Substitutions in a minibinder against a Chloroflexota NUDIX hydrolase

The target is a NUDIX hydrolase from Chloroflexota, or possibly one domain of it. Its sequence is: MTVKYTRWLRSYVGHQRILQVRASGFVRNEAGQILLCRRADVMLWDVPGGTINLDESPAQGLVREVREETGLLLRPEKLIGIYSGPDFAWSYPNGDQSQILAIFFAARIVGGELQQAGHENVNVGFFDPNHLPPLLTRTRRMLADAFANRPEAAFDF

The starting design is a 91-residue minibinder: HKSAKELLQEIEQIQEQLVQTFEEMQQYIPNYAKKKADDDDGDDDDEEEYQKMIKEFQKKMEELQKELEKLEKEYEKEKEKEDDDDDDDDQ

This is the structural model for those sequences.
């Protein structure tokens, strides 16, 4: 069965800087509120999602991670954009360093029940788009692309 | 007592501090790794200092989050008072 790819890679490269591919979701409920997640070790809200494993597509990775984090079942419907570059550096408190390649989907909730974080101290919530919690500049940019709802996916130059 | 407008400005300042503190922690981690490689003295005190610094960043972020929640509650209360006072006065 699938082993977590990043954990496996770290056993060979340690804390060295790697490219880490994340699938993330722009997810709204019926009221138009945005689903966000906050890990306790990060203390900032961010779009839901996680690192893609071997043997799955980015869309499958998004669905798997959000189900694990929130209990919600998603159906990805549109690629909003692909983002990476020097501004996507991410350093973990354990010393691990990454450059994130973010694949960002618009996704619809099609099932499941929202569960507050039992796993890895993840908080979840729906937020009014006019009263969002503090977010990183790059996350705000990704959300702006999602709201623009352009026919073509965004990318960084 | 502060107006809704003044409270909103304070909220924005706390939000900026929270993000800035996170970004400082993000820079500290690779800078520590580089310093350790250059010095190479193998001191256990360095690891204790690292863990202490990470905990201090996280504690500061927690304190800022609590202050933000307090200010947001005060803002909502002050906004409701402004709605109630807008009857027949030139206020």
């Amino acid at each position: 069965m699938t082993v977590k790819y990043t954990r496996w890679l770290r056993s060979y490269v340690g804390h060295q800087r790697i490219l880490q591919v994340r699938a993330s979701g722009f997810v709204r409920n019926e009221a138009g509120q945005i689903l966000l997640c906050r890990r306790a070790d990060v203390m900032l809200w961010d779009v839901p999602g996680g690192t893609i494993n071997l043997d799955e597509s980015p869309a499958q990775g998004l669905v798997r991670e959000v189900r694990e984090e929130t209990g919600l079942l998603l159906r990805p419907e549109k690629l909003i954009g692909i983002y990476s570059g020097p501004d996507f550096a991410w350093s973990y408190p354990n010393g691990d360093q990454s450059q994130i390649l973010a694949i960002f989907f618009a996704a619809r909730i099609v099932g499941g029940e929202l569960q507050q974080a039992g796993h890895e101290n993840v908080n979840v919530g729906f937020f009014d788009p006019n009263h969002l919690p503090p977010l990183l500049t790059r996350t705000r940019r990704m959300l702006a692309d999602a709201f623009a709802n352009r026919p073509e996916a965004a990318f960084d130059f | 007592h502060k107006s809704a407008k003044e409270l909103l400005q304070e909220i924005e300042q706390i939000q900026e501090q929270l993000v800035q503190t996170f970004e400082e922690m993000q820079q500290y981690i690779p800078n520590y790794a580089k310093k350790k490689a250059d010095d190479d003295d193998g001191d256990d005190d360095d690891e204790e200092e690292y863990q202490k610094m990470i905990k201090e960043f996280q504690k500061k972020m927690e304190e800022l989050q609590k202050e933000l929640e307090k200010l947001e509650k005060e803002y909502e209360k002050e906004k409701e008072k402004e709605d109630d006072d807008d009857d027949d006065d030139d206020q």

The site on the target spans the loop residues Arg38 and Val42 to Leu44, a strand and loop region from Ala89 to Gln97, and a loop running from His131 into the helix bearing Thr137 and Arg140. The binder meets it with two helices. All structures are modelled, and each effect comes from comparing predictions, not measurements. Every step modifies the parent sequence, the best design so far, which changes only when a variant improves on it.

Step 1. Against the target, L68S makes for an essentially unchanged binder in the prediction. Leu68, on the binder's second helix, rests against the target's Pro134, whereas the small, polar serine finds no lasting partner. This hydrophobic contact appears dispensable here.

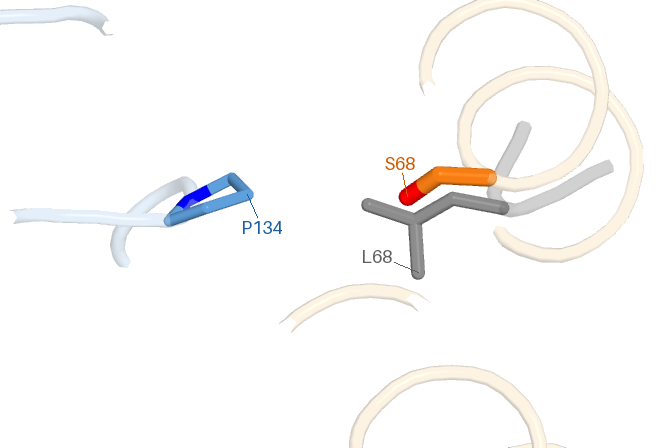
L68S near the target's Pro134, with the old side chain in gray, the new one in orange and target residues in blue. Throughout, dashed lines are the polar contacts of just the one model drawn; some don't hold up in repeat predictions, and the text doesn't count them.

Step 2. The F22Y variant is predicted to perform on par with the parent sequence. Phe22, on the first helix, lies against a hydrophobic patch formed by the target's Val42, Leu44, Trp90 and Leu136. Tyrosine keeps all but Trp90, and elsewhere the binder's Glu72 gains a hydrogen bond to the target's His131. The loss and gain may offset each other.

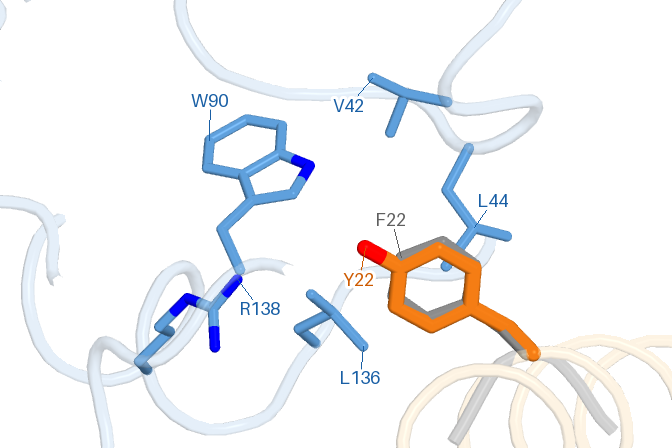
F22Y with the target's Val42, Leu44, Trp90, Leu136 and Arg138.

Step 3. With A33V, modelled binding is largely unaffected. The binder's Ala33, in the first helix, only grazes the target's Gln97, while the larger valine reaches Gly95. A small contact at this edge of the site seems to add little.

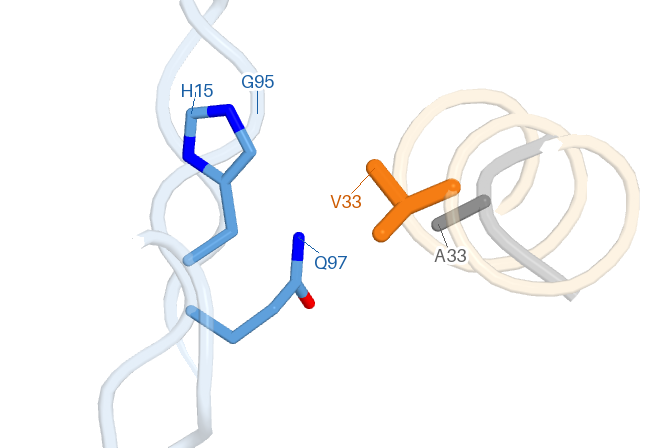
A33V with the target's His15, Gly95 and Gln97.

Step 4. The predicted affinity of the P30D variant, set against the parent sequence, comes out about even. Pro30, in the first helix, brushes the target's Ser91 and Gln97; aspartate meets Pro86 instead, and the binder shifts. Its Val19 and Glu23 gain contacts around the target's Leu136, while Leu18 leaves Leu44, Phe22 leaves Val42, and Gln26 loses its hydrogen bond to the Ser91 backbone.

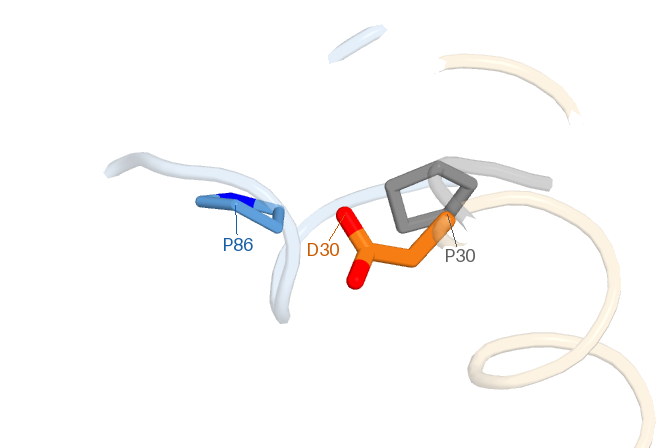
P30D near the target's Pro86, with the old binder laid onto the new pose.

Step 5. Q15F/F22L/I29F/E62Q makes for a far worse binder in the prediction. In the parent sequence, Gln15 touches the target's Pro134, Phe22 the hydrophobic patch, Ile29 Ser91, and Glu62 Met43. The variant cannot be placed reliably on the target. Altering both helices at once may spoil the fit, but no single substitution can be blamed.

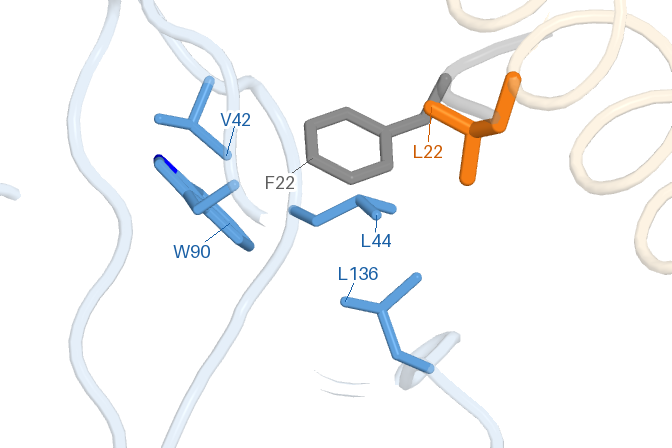
F22L with the target's Val42, Leu44, Trp90 and Leu136, the variant being laid onto the earlier design's pose.

Step 6. The L18R variant performs about as well as the parent sequence in the model. Leu18, on the first helix, contacts the target's Leu44; arginine instead lies along Met43 and hydrogen-bonds to the Val42 backbone. The binder shifts, gaining contacts from Pro134 to Leu136 on the target, but its Tyr50 loses a hydrogen bond to the Pro93 backbone and its Met61 leaves Met43. The exchange appears to balance.

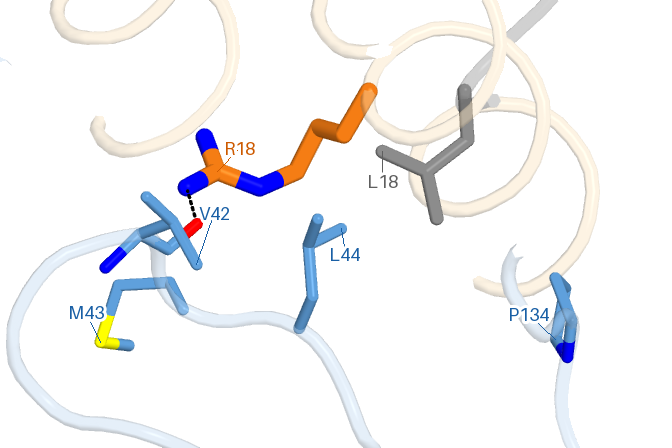
L18R with the target's Val42, Met43, Leu44 and Pro134.

Step 7. With M61L, predicted binding suffers. Both residues contact the target's Met43 from the second helix, but the binder's Leu18 loses its contact with the target's Leu44. The shorter, branched leucine may adapt less well to this loop than an unbranched side chain.

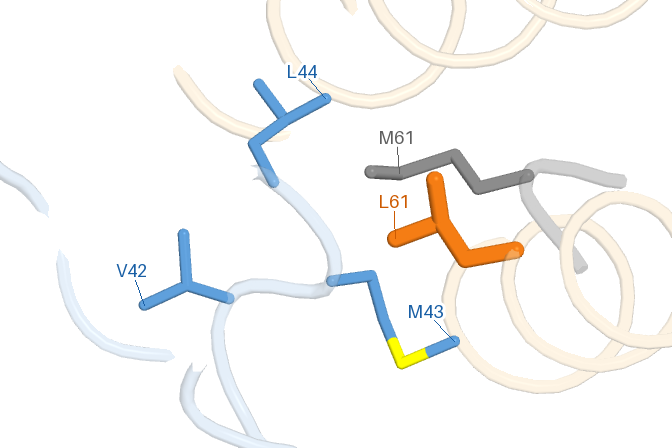
M61L with the target's Val42, Met43 and Leu44.

Step 8. The computed affinity of the E23D variant comes out ahead, and it becomes the parent sequence. Glu23, on the first helix, skims the target's Leu136, and aspartate touches Thr137 just as lightly. The gains lie elsewhere: the binder's Gln15 hydrogen-bonds to the target's Leu132 backbone, and Glu72 rests against His131 and hydrogen-bonds to it. Shortening the side chain while keeping its charge may let the binder settle against this loop.

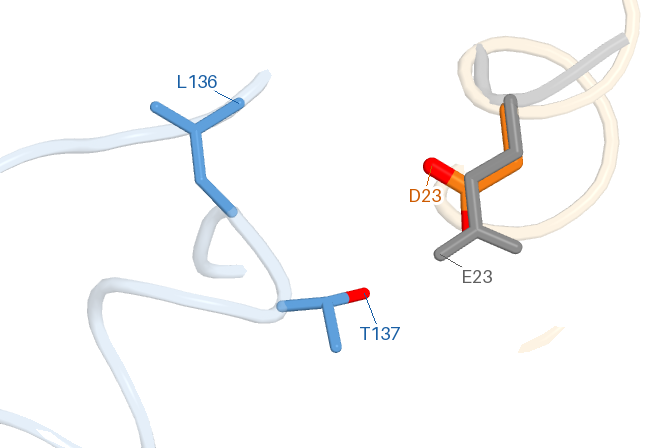
E23D with the target's Leu136 and Thr137.

Step 9. V19L/F22Y/Q26L/Q65W is predicted to make for a far worse binder. In the parent sequence, Val19 and Phe22 meet the hydrophobic patch, Gln26 hydrogen-bonds to the target's Ser91 backbone, and Gln65 lies against Met43 and hydrogen-bonds to Arg38. The variant has no dependable binding position. F22Y alone was tolerated in the starting design, so the added bulk and the removal of both glutamine amides are plausible causes, though they are not separated.

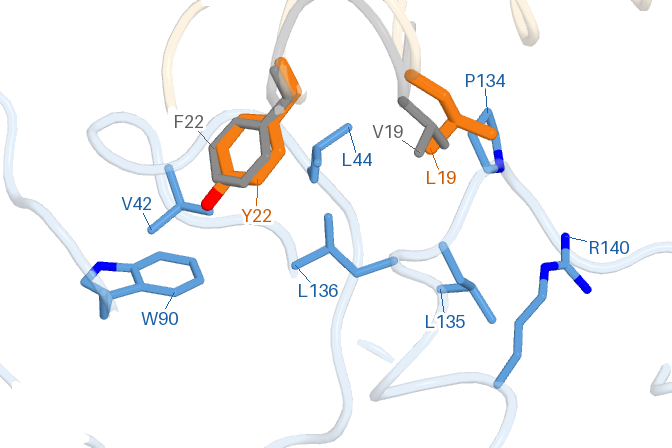
F22Y and V19L with target residues including Val42, Leu44, Trp90 and Leu136.

Step 10. The L8E/F22L/M61R/L68F variant performs worse than the parent sequence in the prediction. The binder adopts a different pose. Position 8 loses its faint contact with the target's His131, and Leu22 keeps Trp90 and Leu136 but not Val42 or Leu44. Position 61 moves from Met43 to Pro93 and a hydrogen bond with the Ser91 backbone, while position 68 moves from Pro134 to Arg38 and Met43. The new contacts apparently do not make up for the old, and individual effects are unresolved.

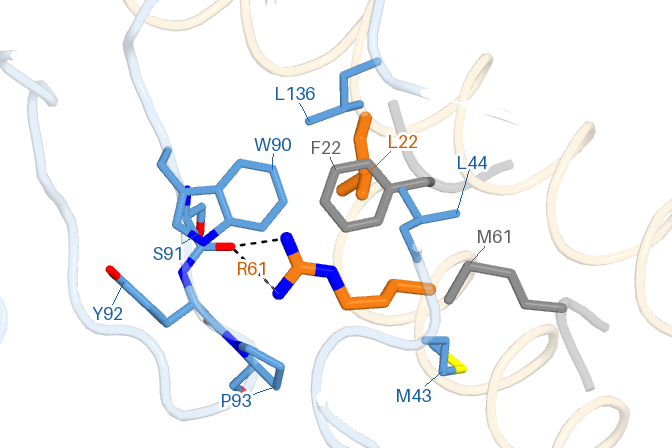
F22L and M61R with target residues including Met43, Leu44, Trp90, Ser91, Pro93 and Leu136.

Step 11. With E62L, modelled binding weakens. Glutamate and leucine both contact the target's Met43 from the second helix, but the binder's Gln15 and Glu72 lose the interactions with Leu132 and His131 gained in step 8. That loss probably accounts for the decline, although the local contacts do not explain why it occurs.

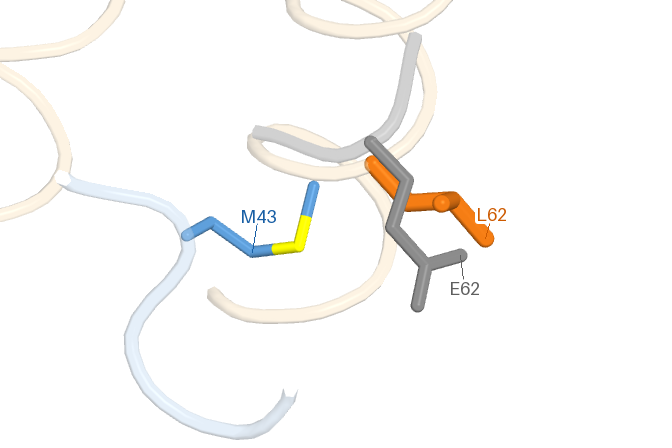
E62L beside the target's Met43.

Step 12. The predicted affinity of the F22V variant comes out ahead, and the substitution is carried forward. Valine gives up the target's Leu136 but keeps Val42, Leu44 and Trp90. The binder's Gln26 now also reaches Trp90, and its Met61 reaches Val42. A compact hydrophobic residue may let its neighbors approach more closely than either aromatic ring allows.

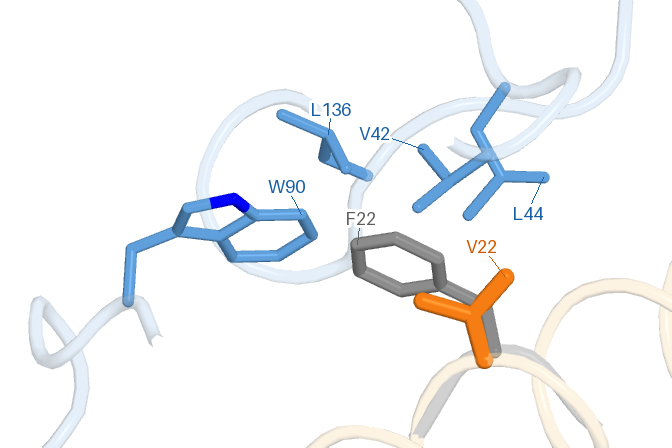
F22V with the target's Val42, Leu44, Trp90 and Leu136.

Step 13. M61Q/E62L/K70R/E74M makes for a better binder in the prediction, and the whole set enters the parent sequence. Gln61 keeps methionine's contacts with the target's Val42 and Met43 and adds a hydrogen bond to the Met43 backbone. Position 62 only brushes Met43 before and after, and positions 70 and 74 make no persistent contact. The new bond is a plausible source of the gain, but M61Q is not tested alone. E62L, unfavorable by itself in step 11, is accommodated in this setting.

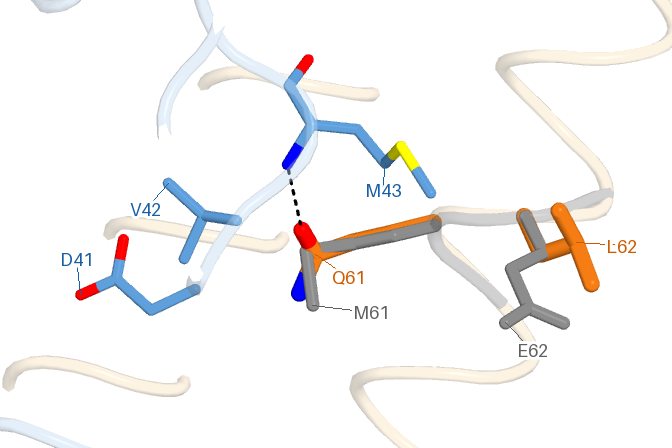
M61Q and E62L with the target's Asp41, Val42 and Met43.

Step 14. The E16D/Q26S/Y50L/Q61L variant is predicted to perform far worse than the parent sequence. The binder's Glu16 salt bridge to the target's Arg140 disappears, as do the hydrogen bonds from Gln26, Tyr50 and Gln61 to the backbone of Ser91, Pro93 and Met43, respectively. In a different pose, Asp16 meets Pro134, Ser26 hydrogen-bonds to Arg138 and the Ala89 backbone, Leu50 has no stable partner, and Leu61 grazes Ser91. The shorter or nonpolar replacements probably cannot sustain the original polar network, though their separate costs are unknown.

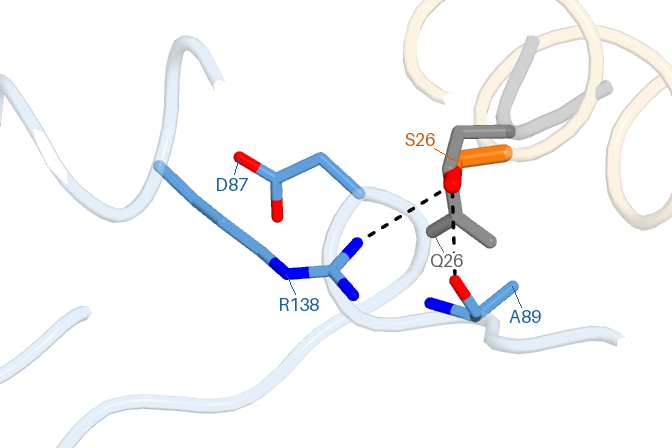
Q26S with the target's Asp87, Ala89 and Arg138, the old binder being laid onto the new pose.

Step 15. With Q15K, computed binding is about the same. Lysine preserves glutamine's hydrogen bond to the target's Leu132 backbone and its contact with Pro134, and also touches Pro133. Either long hydrogen-bond donor seems to suit this first-helix position.

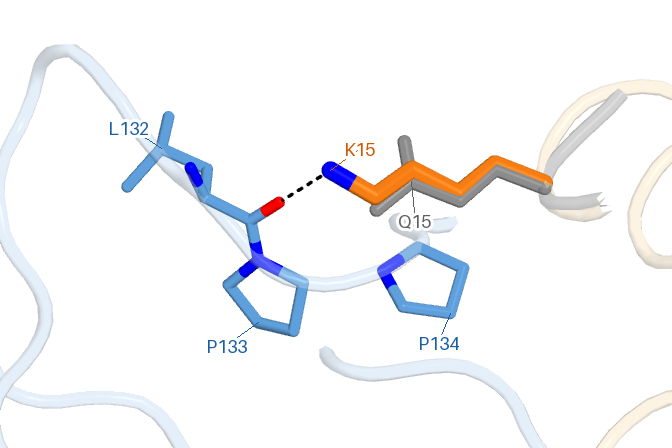
Q15K with the target's Leu132, Pro133 and Pro134.

Step 16. The expected affinity of the A33I variant comes out roughly even with the parent sequence. Like valine in step 3, isoleucine replaces a marginal contact with the target's Gln97 by one with Gly95. Extra hydrophobic bulk here again brings no clear benefit.

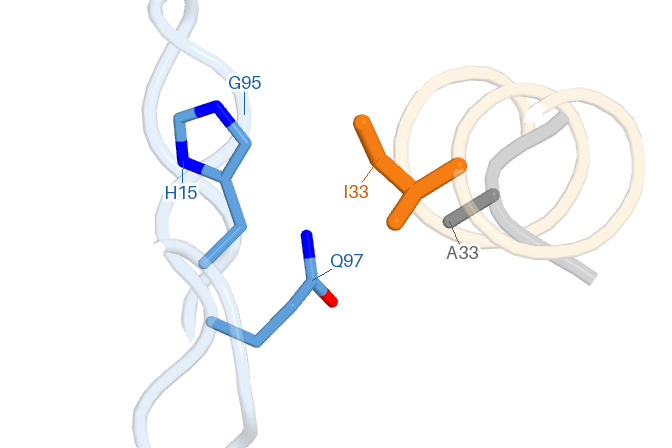
A33I with the target's His15, Gly95 and Gln97.

The best design is that of step 13, carrying F22V/E23D/M61Q/E62L/K70R/E74M. It has a confidently modelled interface and is predicted to bind far better than the starting design. Its sequence is: HKSAKELLQEIEQIQEQLVQTVDEMQQYIPNYAKKKADDDDGDDDDEEEYQKMIKEFQKKQLELQKELERLEKMYEKEKEKEDDDDDDDDQ

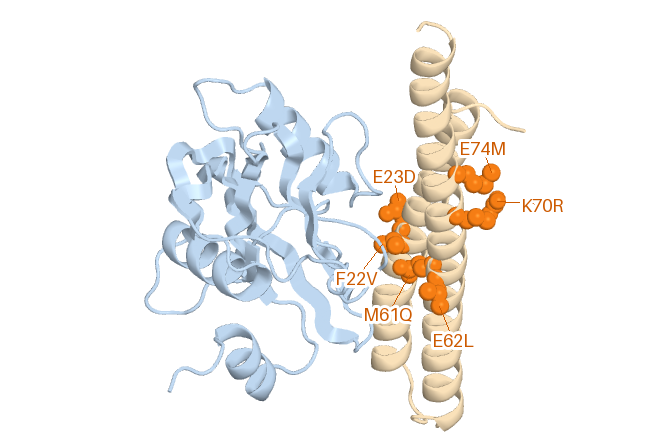
The whole final complex, with the target in pale blue, the binder in pale orange and side chains that differ from the start as orange spheres.

For this target, the predictions favor a compact hydrophobic center surrounded by polar side chains that reach its backbone. The binder's Val19 covers Leu44, and position 22, facing Val42, Leu44 and Trp90, does better with valine than with phenylalanine. Around them, the best design places Gln26 at the Ser91 backbone, Tyr50 at the Pro93 backbone, and the unbranched, polar Gln61 at the Met43 backbone. On the other flank, glutamine or lysine at position 15 bonds to Leu132, Glu72 engages His131, and Glu16 pairs with Arg140, while aspartate is preferred to glutamate at position 23.

Binder positions 18, 30, 33 and 68 tolerate the single substitutions tried, without predicted gain. The predictions argue against leucine at position 61, against E62L alone in the background tested, and against combinations that add bulk at several interface positions or strip away the hydrogen-bonding side chains.